Q: What surface of the target does this antibody Fv cover? The target is a DUF1659 domain-containing protein from Jeotgalibacillus.

Target sequence: MAVSYVSDVKLRLVFEDGLKQDGTPVLKRKTLSRIRFAATADQLHNTAQALSSLCSYSLIDTERVETSGIQPF

Starting antibody: VH: EVQLVQSGAEVKKPGSSVKVSCKASGGIFSNYAYSWVRQAPGQGLEWMGVIFPKKGFTNYAQKFQGRVTITADESTSTAYMELSSLRSEDTAVYYCARLDFIKDTIDYWGQGTLVTVSS VL: NFMLTQPHSVSESPGKTVTISCTRSSGDDVFLPIQWYQQRPGSAPTTVIYEDDERPSGVPDRFSGSIDSSSNSASLTISGLKTEDEADYYCQSLDVSTLAFVFGGGTKLTVL

Predicted structure:
Amino acid sequence: MAVSYVSDVKLRLVFEDGLKQDGTPVLKRKTLSRIRFAATADQLHNTAQALSSLCSYSLIDTERVETSGIQPF
Amino acid sequence: EVQLVQSGAEVKKPGSSVKVSCKASGGIFSNYAYSWVRQAPGQGLEWMGVIFPKKGFTNYAQKFQGRVTITADESTSTAYMELSSLRSEDTAVYYCARLDFIKDTIDYWGQGTLVTVSS
Amino acid sequence: NFMLTQPHSVSESPGKTVTISCTRSSGDDVFLPIQWYQQRPGSAPTTVIYEDDERPSGVPDRFSGSIDSSSNSASLTISGLKTEDEADYYCQSLDVSTLAFVFGGGTKLTVL
Repeated sequence: MAVSYVSDVKLRLVFEDGLKQDGTPVLKRKTLSRIRFAATADQLHNTAQALSSLCSYSLIDTERVETSGIQPF
Repeated sequence: EVQLVQSGAEVKKPGSSVKVSCKASGGIFSNYAYSWVRQAPGQGLEWMGVIFPKKGFTNYAQKFQGRVTITADESTSTAYMELSSLRSEDTAVYYCARLDFIKDTIDYWGQGTLVTVSS
Repeated sequence: NFMLTQPHSVSESPGKTVTISCTRSSGDDVFLPIQWYQQRPGSAPTTVIYEDDERPSGVPDRFSGSIDSSSNSASLTISGLKTEDEADYYCQSLDVSTLAFVFGGGTKLTVL
């Protein structure tokens, strides 16, 4: 038997900085480390929206990046 | 090379207004946010507000709402902070500061502008 | 809305290590990064730590930052203290609900 536990949470902001020659977006990423494990999707969304108001790039995605450890029971 | 150069010291009477300028050189002015922070004599740093010229976005600390106006002139690469209805407790050094959002830090501070409010 | 609380002063001898605390008054489920600024008398502040534990170019590695999420606190640690480290130190974070920069009250470091 094994259990999974969350060991780290990061908030990743994905920005667009124009287009490549093939029409796909040029992406830039900013990652905030040490996010509280209990942070909800709404809280992360509101944080990303607020931070994007201070940035010249367009925010196109917000990601919760979760790392989980696997340990035997 | 990035520099933030502020206007010179001012002496003001209570009830008047002051407008401090902050001229930025280096980089594209409108691509950054600029904050204003003041420091009364012997006191700590106090955030007043921010402008992001490209987005036309401004935001003010609640304490200064109604008395502070932060503007920018892209043609001269200059941010301005105007504080009205001055009181003696507004005596402080006023700093402008540029936010580097990618590094999540203020990367440049102006030299400071002393504003003295005395009767 | 939250406050950042710092001790008013700390002191320590040259060559020793000092830690300056910065405690957030309330817990938000998103804990935005802490910055640290050094201000020598008569000068504008300069950044010594950003994003909790990163040093700008030119800042000696004897300056370090850390976070204790369980106590809602950050720490600036200065090892190998030098007399030139005598300054005021401020922590700062962003309040996402108001987009306001929040500064701690400042800590005067004396190197005796």

A: It covers a largely hydrophobic helix face and the neighboring strands and loops, which carry several basic side chains. The structures, and the verdicts on whether a change strengthens, weakens or maintains binding, are computed rather than measured. Numbering is sequential along each chain.

Q: What does aspartate in place of heavy-chain Asn31 do?

A: Predicted binding is about the same, so the parent, the best design so far, stays. In CDR-H1, asparagine rests against target Ser56, while aspartate only grazes it.

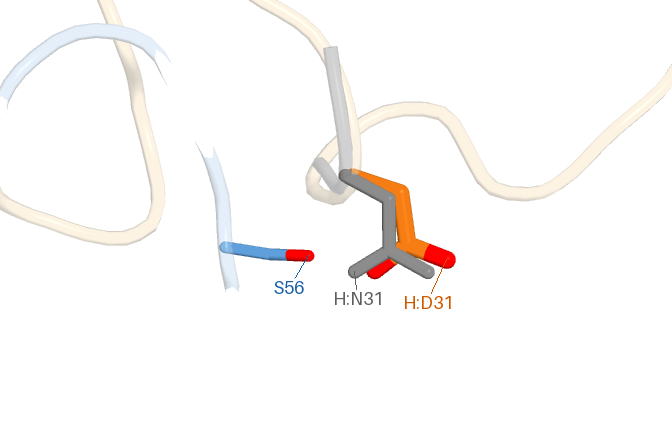
Aspartate (orange) in place of heavy-chain Asn31 (gray), with target Ser56 (blue). The close-ups each come from a single predicted structure, whose polar contacts are dashed; the description keeps to bonds found in a majority of the models.

Q: And phenylalanine in place of heavy-chain Ile102?

A: This mutant is expected to be a stronger binder and becomes the parent. In CDR-H3, isoleucine offers a backbone hydrogen bond to target Lys30, whereas phenylalanine lies against target Phe15, Lys28, Lys30, Cys55 and Tyr57. Its broad ring probably suits this patch of aromatic rings and lysine carbon chains.

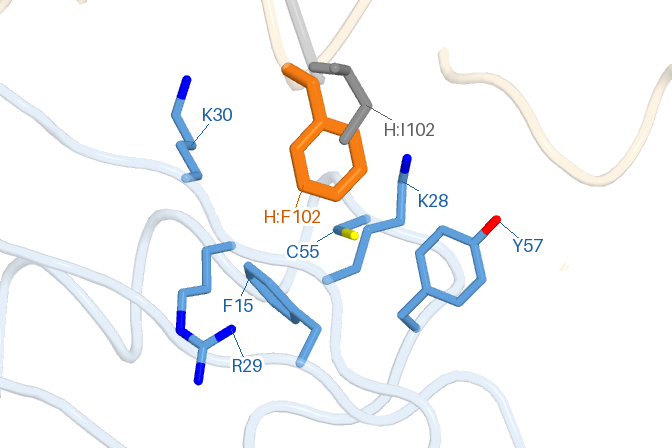
Phenylalanine in place of heavy-chain Ile102, with target Phe15, Lys28, Lys30, Cys55 and Tyr57.

Q: What about tyrosine in place of light-chain Gly27?

A: The complex is predicted to be about as stable, and glycine stays. Neither residue holds a lasting target contact from this CDR-L1 position, though light-chain Leu32 and Val96 gain hydrophobic contacts.

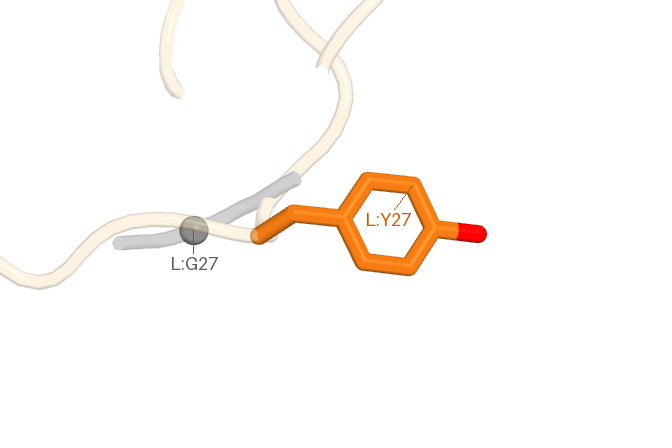
Tyrosine in place of light-chain Gly27, with the old binder overlaid on the new pose and no target residue nearby.

Q: How about leucine in place of heavy-chain Phe57, valine in place of heavy-chain Phe102 and proline in place of light-chain Phe31?

A: Expected binding is similar, so none is kept. Leucine loses target Leu54, and valine loses target Lys28 and Lys30. Proline newly meets target Arg34 and Ile35, which may compensate.

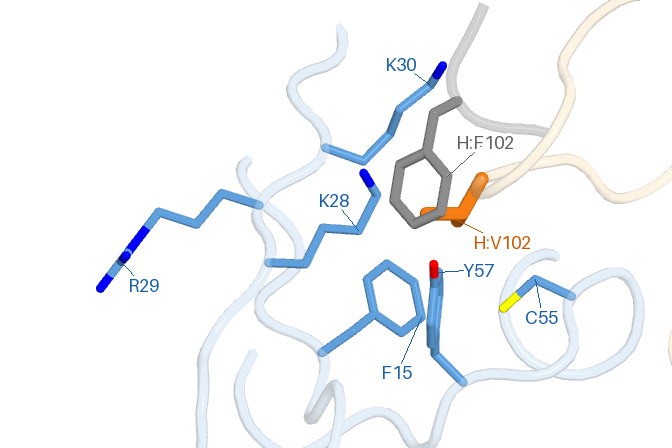
Valine in place of heavy-chain Phe102, with target Phe15, Lys28, Lys30, Cys55 and Tyr57.

Q: And tryptophan in place of heavy-chain Ala33?

A: It is predicted to destabilize the complex greatly. Tryptophan presses on target Leu54, which alanine hardly reaches, and hydrogen-bonds to its backbone. But heavy-chain Phe57 loses target Ser53 and Leu54, and heavy-chain Lys55 loses its bond to target Ser52, suggesting that the bulky ring displaces CDR-H2.

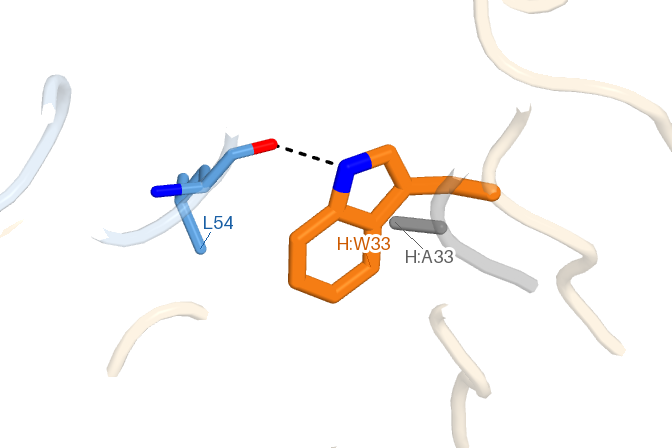
Tryptophan in place of heavy-chain Ala33, with target Leu54.

Q: What comes of isoleucine in place of light-chain Leu32?

A: Predicted stability hardly shifts, and the parent stays. Both isomers merely brush the target's Leu32 and Thr47.

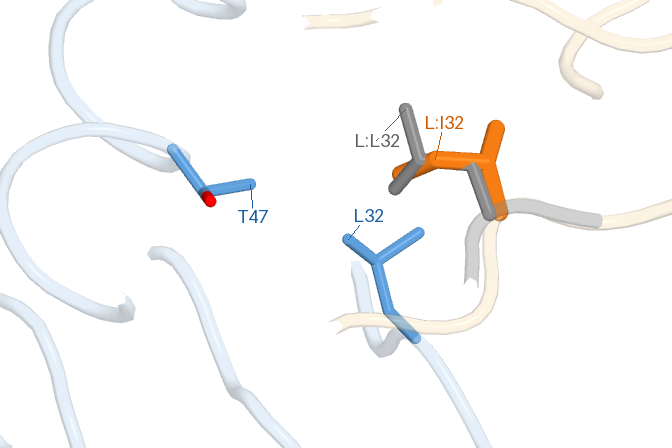
Isoleucine in place of light-chain Leu32, with target Leu32 and Thr47.

Q: What about tyrosines in place of heavy-chain Leu99 and Phe101, with serine in place of light-chain Asp28?

A: A weaker binder is expected. The tyrosines retain their predecessors' contacts, including target Leu54, and serine skims target Arg36 where aspartate has no stable partner. These contacts do not explain the decline, though burying hydroxyl groups could be costly.

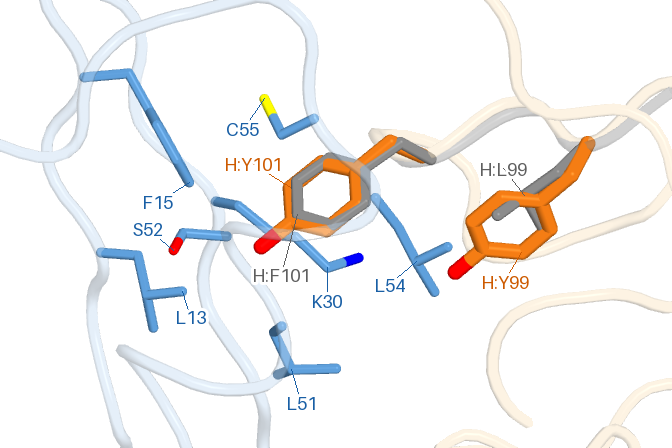
Tyrosines in place of heavy-chain Leu99 and Phe101, with target Phe15, Lys30, Leu51, Leu54 and Cys55.

Q: And threonine in place of heavy-chain Asn31?

A: It is predicted to be neutral and is not kept. Threonine sits more snugly against target Ser56, while light-chain Glu51 loses its salt bridge to target Lys30.

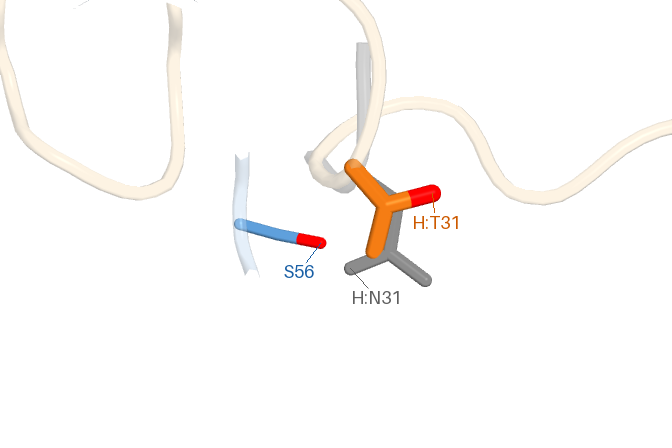
Threonine in place of heavy-chain Asn31, with target Ser56.

Q: What happens with arginine in place of heavy-chain Phe102, glutamine in place of light-chain Asp52 and threonine in place of light-chain Asp53?

A: This mutant is expected to be a much weaker binder. Arginine trades the ring's packing for a backbone hydrogen bond to target Lys30, and both CDR-L2 salt bridges to target Arg34 vanish. A more positive binder probably suits this basic surface poorly, though no single change can be blamed.

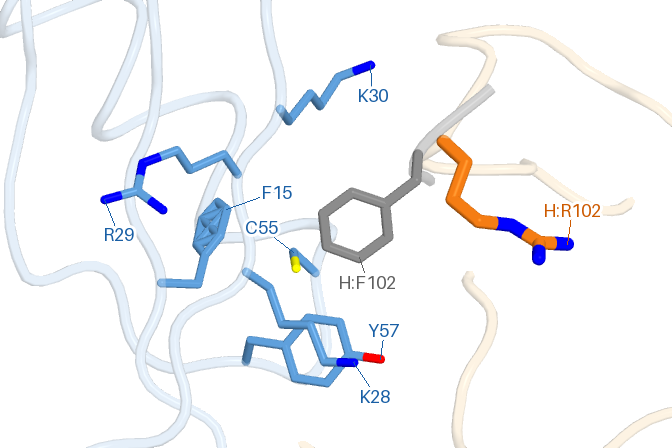
Arginine in place of heavy-chain Phe102, with target Phe15, Lys28, Lys30 and Tyr57.

Q: In the light chain, what about histidine in place of Asp29, glutamate in place of Asp52 and leucine in place of Val96?

A: Together they are predicted to destabilize the complex. Histidine hydrogen-bonds to target Thr47 and, through its backbone, Arg36, while leucine reaches target Leu51. Losing the replaced aspartates' salt bridges to target Arg36 and Arg34, plus some heavy-chain packing, may outweigh those gains.

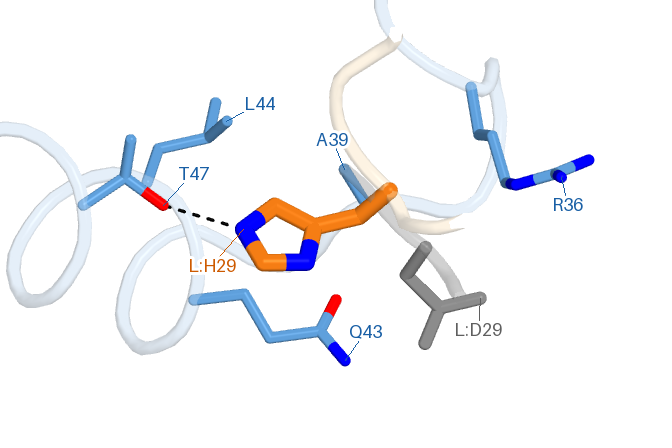
Histidine in place of light-chain Asp29, with target Arg36, Gln43 and Thr47.

Q: And leucine in place of heavy-chain Phe57, isoleucine in place of heavy-chain Phe102 and phenylalanine in place of light-chain Asp29?

A: A far weaker binder is expected. Leucine lets go of target Leu54, isoleucine misses target Lys30 and Cys55, and phenylalanine touches target Arg36 but cannot pair with its charge. Other heavy-chain contacts around target Leu54 also disappear, so the cost may be shared.

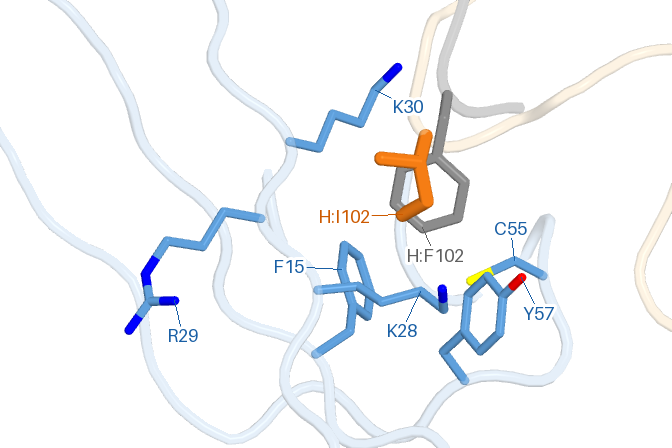
Isoleucine in place of heavy-chain Phe102, with target Phe15, Lys28, Lys30, Cys55 and Tyr57.

Q: What does glutamate in place of light-chain Phe31 do?

A: It is predicted to stabilize the complex greatly, and this mutant becomes the parent. Phenylalanine has no lasting contact, whereas glutamate lies along target Arg34, forming a salt bridge and a backbone-to-backbone hydrogen bond. Light-chain Asp53 loses its bridge to that arginine, but light-chain Asp29 and Leu32 gain backbone bonds to target Arg36 and Arg34, respectively. The benefit may therefore come from seating CDR-L1 better as well as from charge.

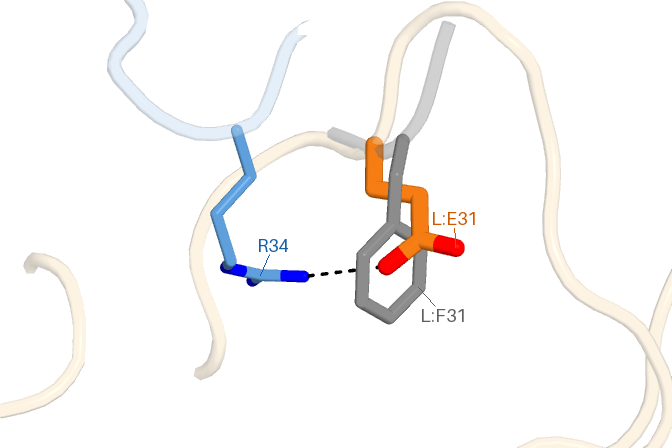
Glutamate in place of light-chain Phe31, with target Arg34.

Q: How does threonine in place of heavy-chain Asn31 fare in this parent?

A: Expected binding is again about level, so asparagine stays. Here threonine makes lighter contact with target Ser56 than asparagine does.

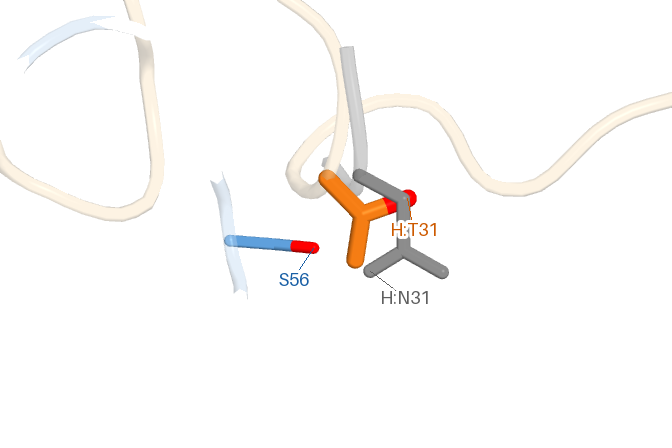
Threonine in place of heavy-chain Asn31, with target Ser56.

Q: In the heavy chain, what about aspartate in place of Asn31, asparagine in place of Phe52 and leucine in place of Asp104?

A: The mutant is expected to be a stronger binder, and all three carry forward. Aspartate exchanges packing against target Ser56 for a backbone hydrogen bond. Asparagine gives up the ring's contacts with target Leu54, Cys55 and Ser56 but bonds to the backbone of target Ser53 and Cys55. Leucine leans on target Lys30, replacing a salt bridge. The new hydrogen bonds may help, but the credit belongs to the combination.

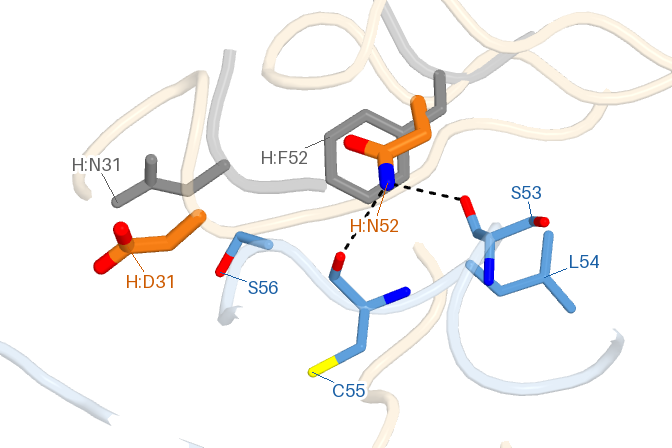
Asparagine in place of heavy-chain Phe52 and aspartate in place of heavy-chain Asn31, with target Ser53, Leu54, Cys55 and Ser56.

Q: And leucine in place of heavy-chain Asn52?

A: Predicted stability is essentially unchanged, and the parent stays. Leucine swaps the hydrogen bonds for packing against target Leu54, Cys55 and Ser56, apparently an even trade.

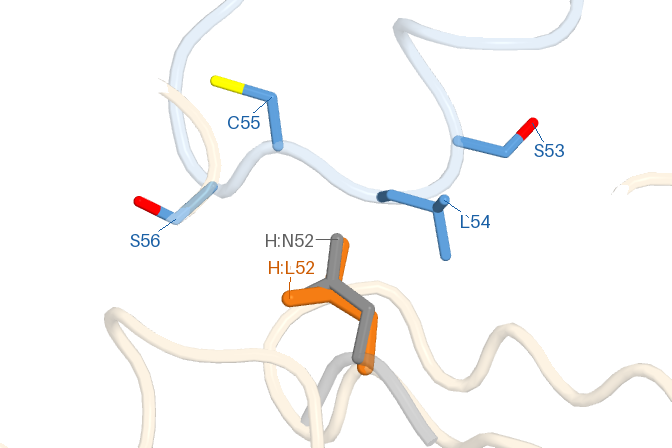
Leucine in place of heavy-chain Asn52, with target Ser53, Leu54, Cys55 and Ser56.

Q: What about valine in place of heavy-chain Phe102 by itself?

A: It is predicted to destabilize the complex. Valine keeps the backbone bond to target Lys30 but loses all the ring's packing, probably because it is too short. This suggests that its earlier neutral showing depends on the accompanying changes or the different parent.

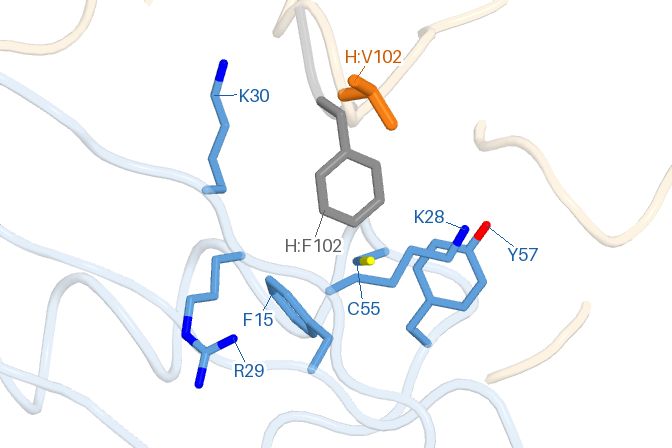
Valine in place of heavy-chain Phe102, with target Phe15, Lys28, Lys30, Cys55 and Tyr57.

Q: Which design comes out best overall?

A: The one with heavy-chain Asp31, Asn52, Phe102 and Leu104 and light-chain Glu31, which is expected to be a much stronger binder than the start.

Its sequence: VH: EVQLVQSGAEVKKPGSSVKVSCKASGGIFSDYAYSWVRQAPGQGLEWMGVINPKKGFTNYAQKFQGRVTITADESTSTAYMELSSLRSEDTAVYYCARLDFFKLTIDYWGQGTLVTVSS VL: NFMLTQPHSVSESPGKTVTISCTRSSGDDVELPIQWYQQRPGSAPTTVIYEDDERPSGVPDRFSGSIDSSSNSASLTISGLKTEDEADYYCQSLDVSTLAFVFGGGTKLTVL

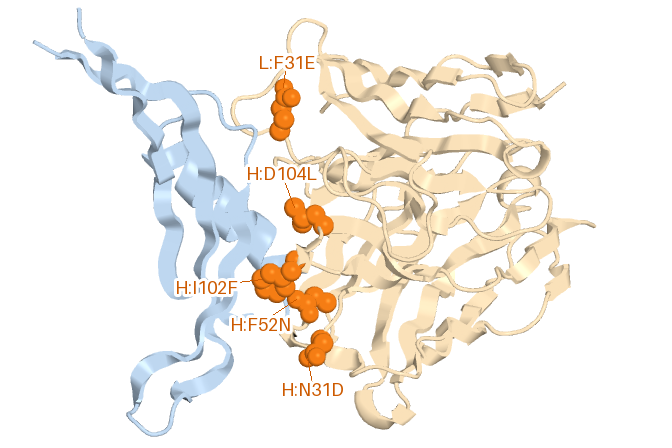
The final complex, with the target pale blue, the binder pale orange and side chains that differ from the start as orange spheres.

Q: What does this target want from a binder?

A: The predictions favor phenylalanines at heavy-chain 101 and 102, against target Phe15, Lys30 and Cys55, in a design where heavy-chain Phe57 and Leu99 cover target Leu54. They also favor acidic light-chain residues facing the basic ones, most clearly Glu31 at target Arg34. Light-chain Asp29, Glu51 and Asp52 pair with target Arg36, Lys30 and Arg34, respectively, though their individual worth is not isolated. Heavy-chain 31 tolerates several small polar residues, and heavy-chain 52 takes asparagine or leucine.

They disfavor tryptophan's bulk at heavy-chain 33 and smaller aliphatic side chains at heavy-chain 102. Judging only from combined changes, they also argue against arginine there, tyrosines at heavy-chain 99 and 101, and removing the light-chain aspartates that face the target's arginines.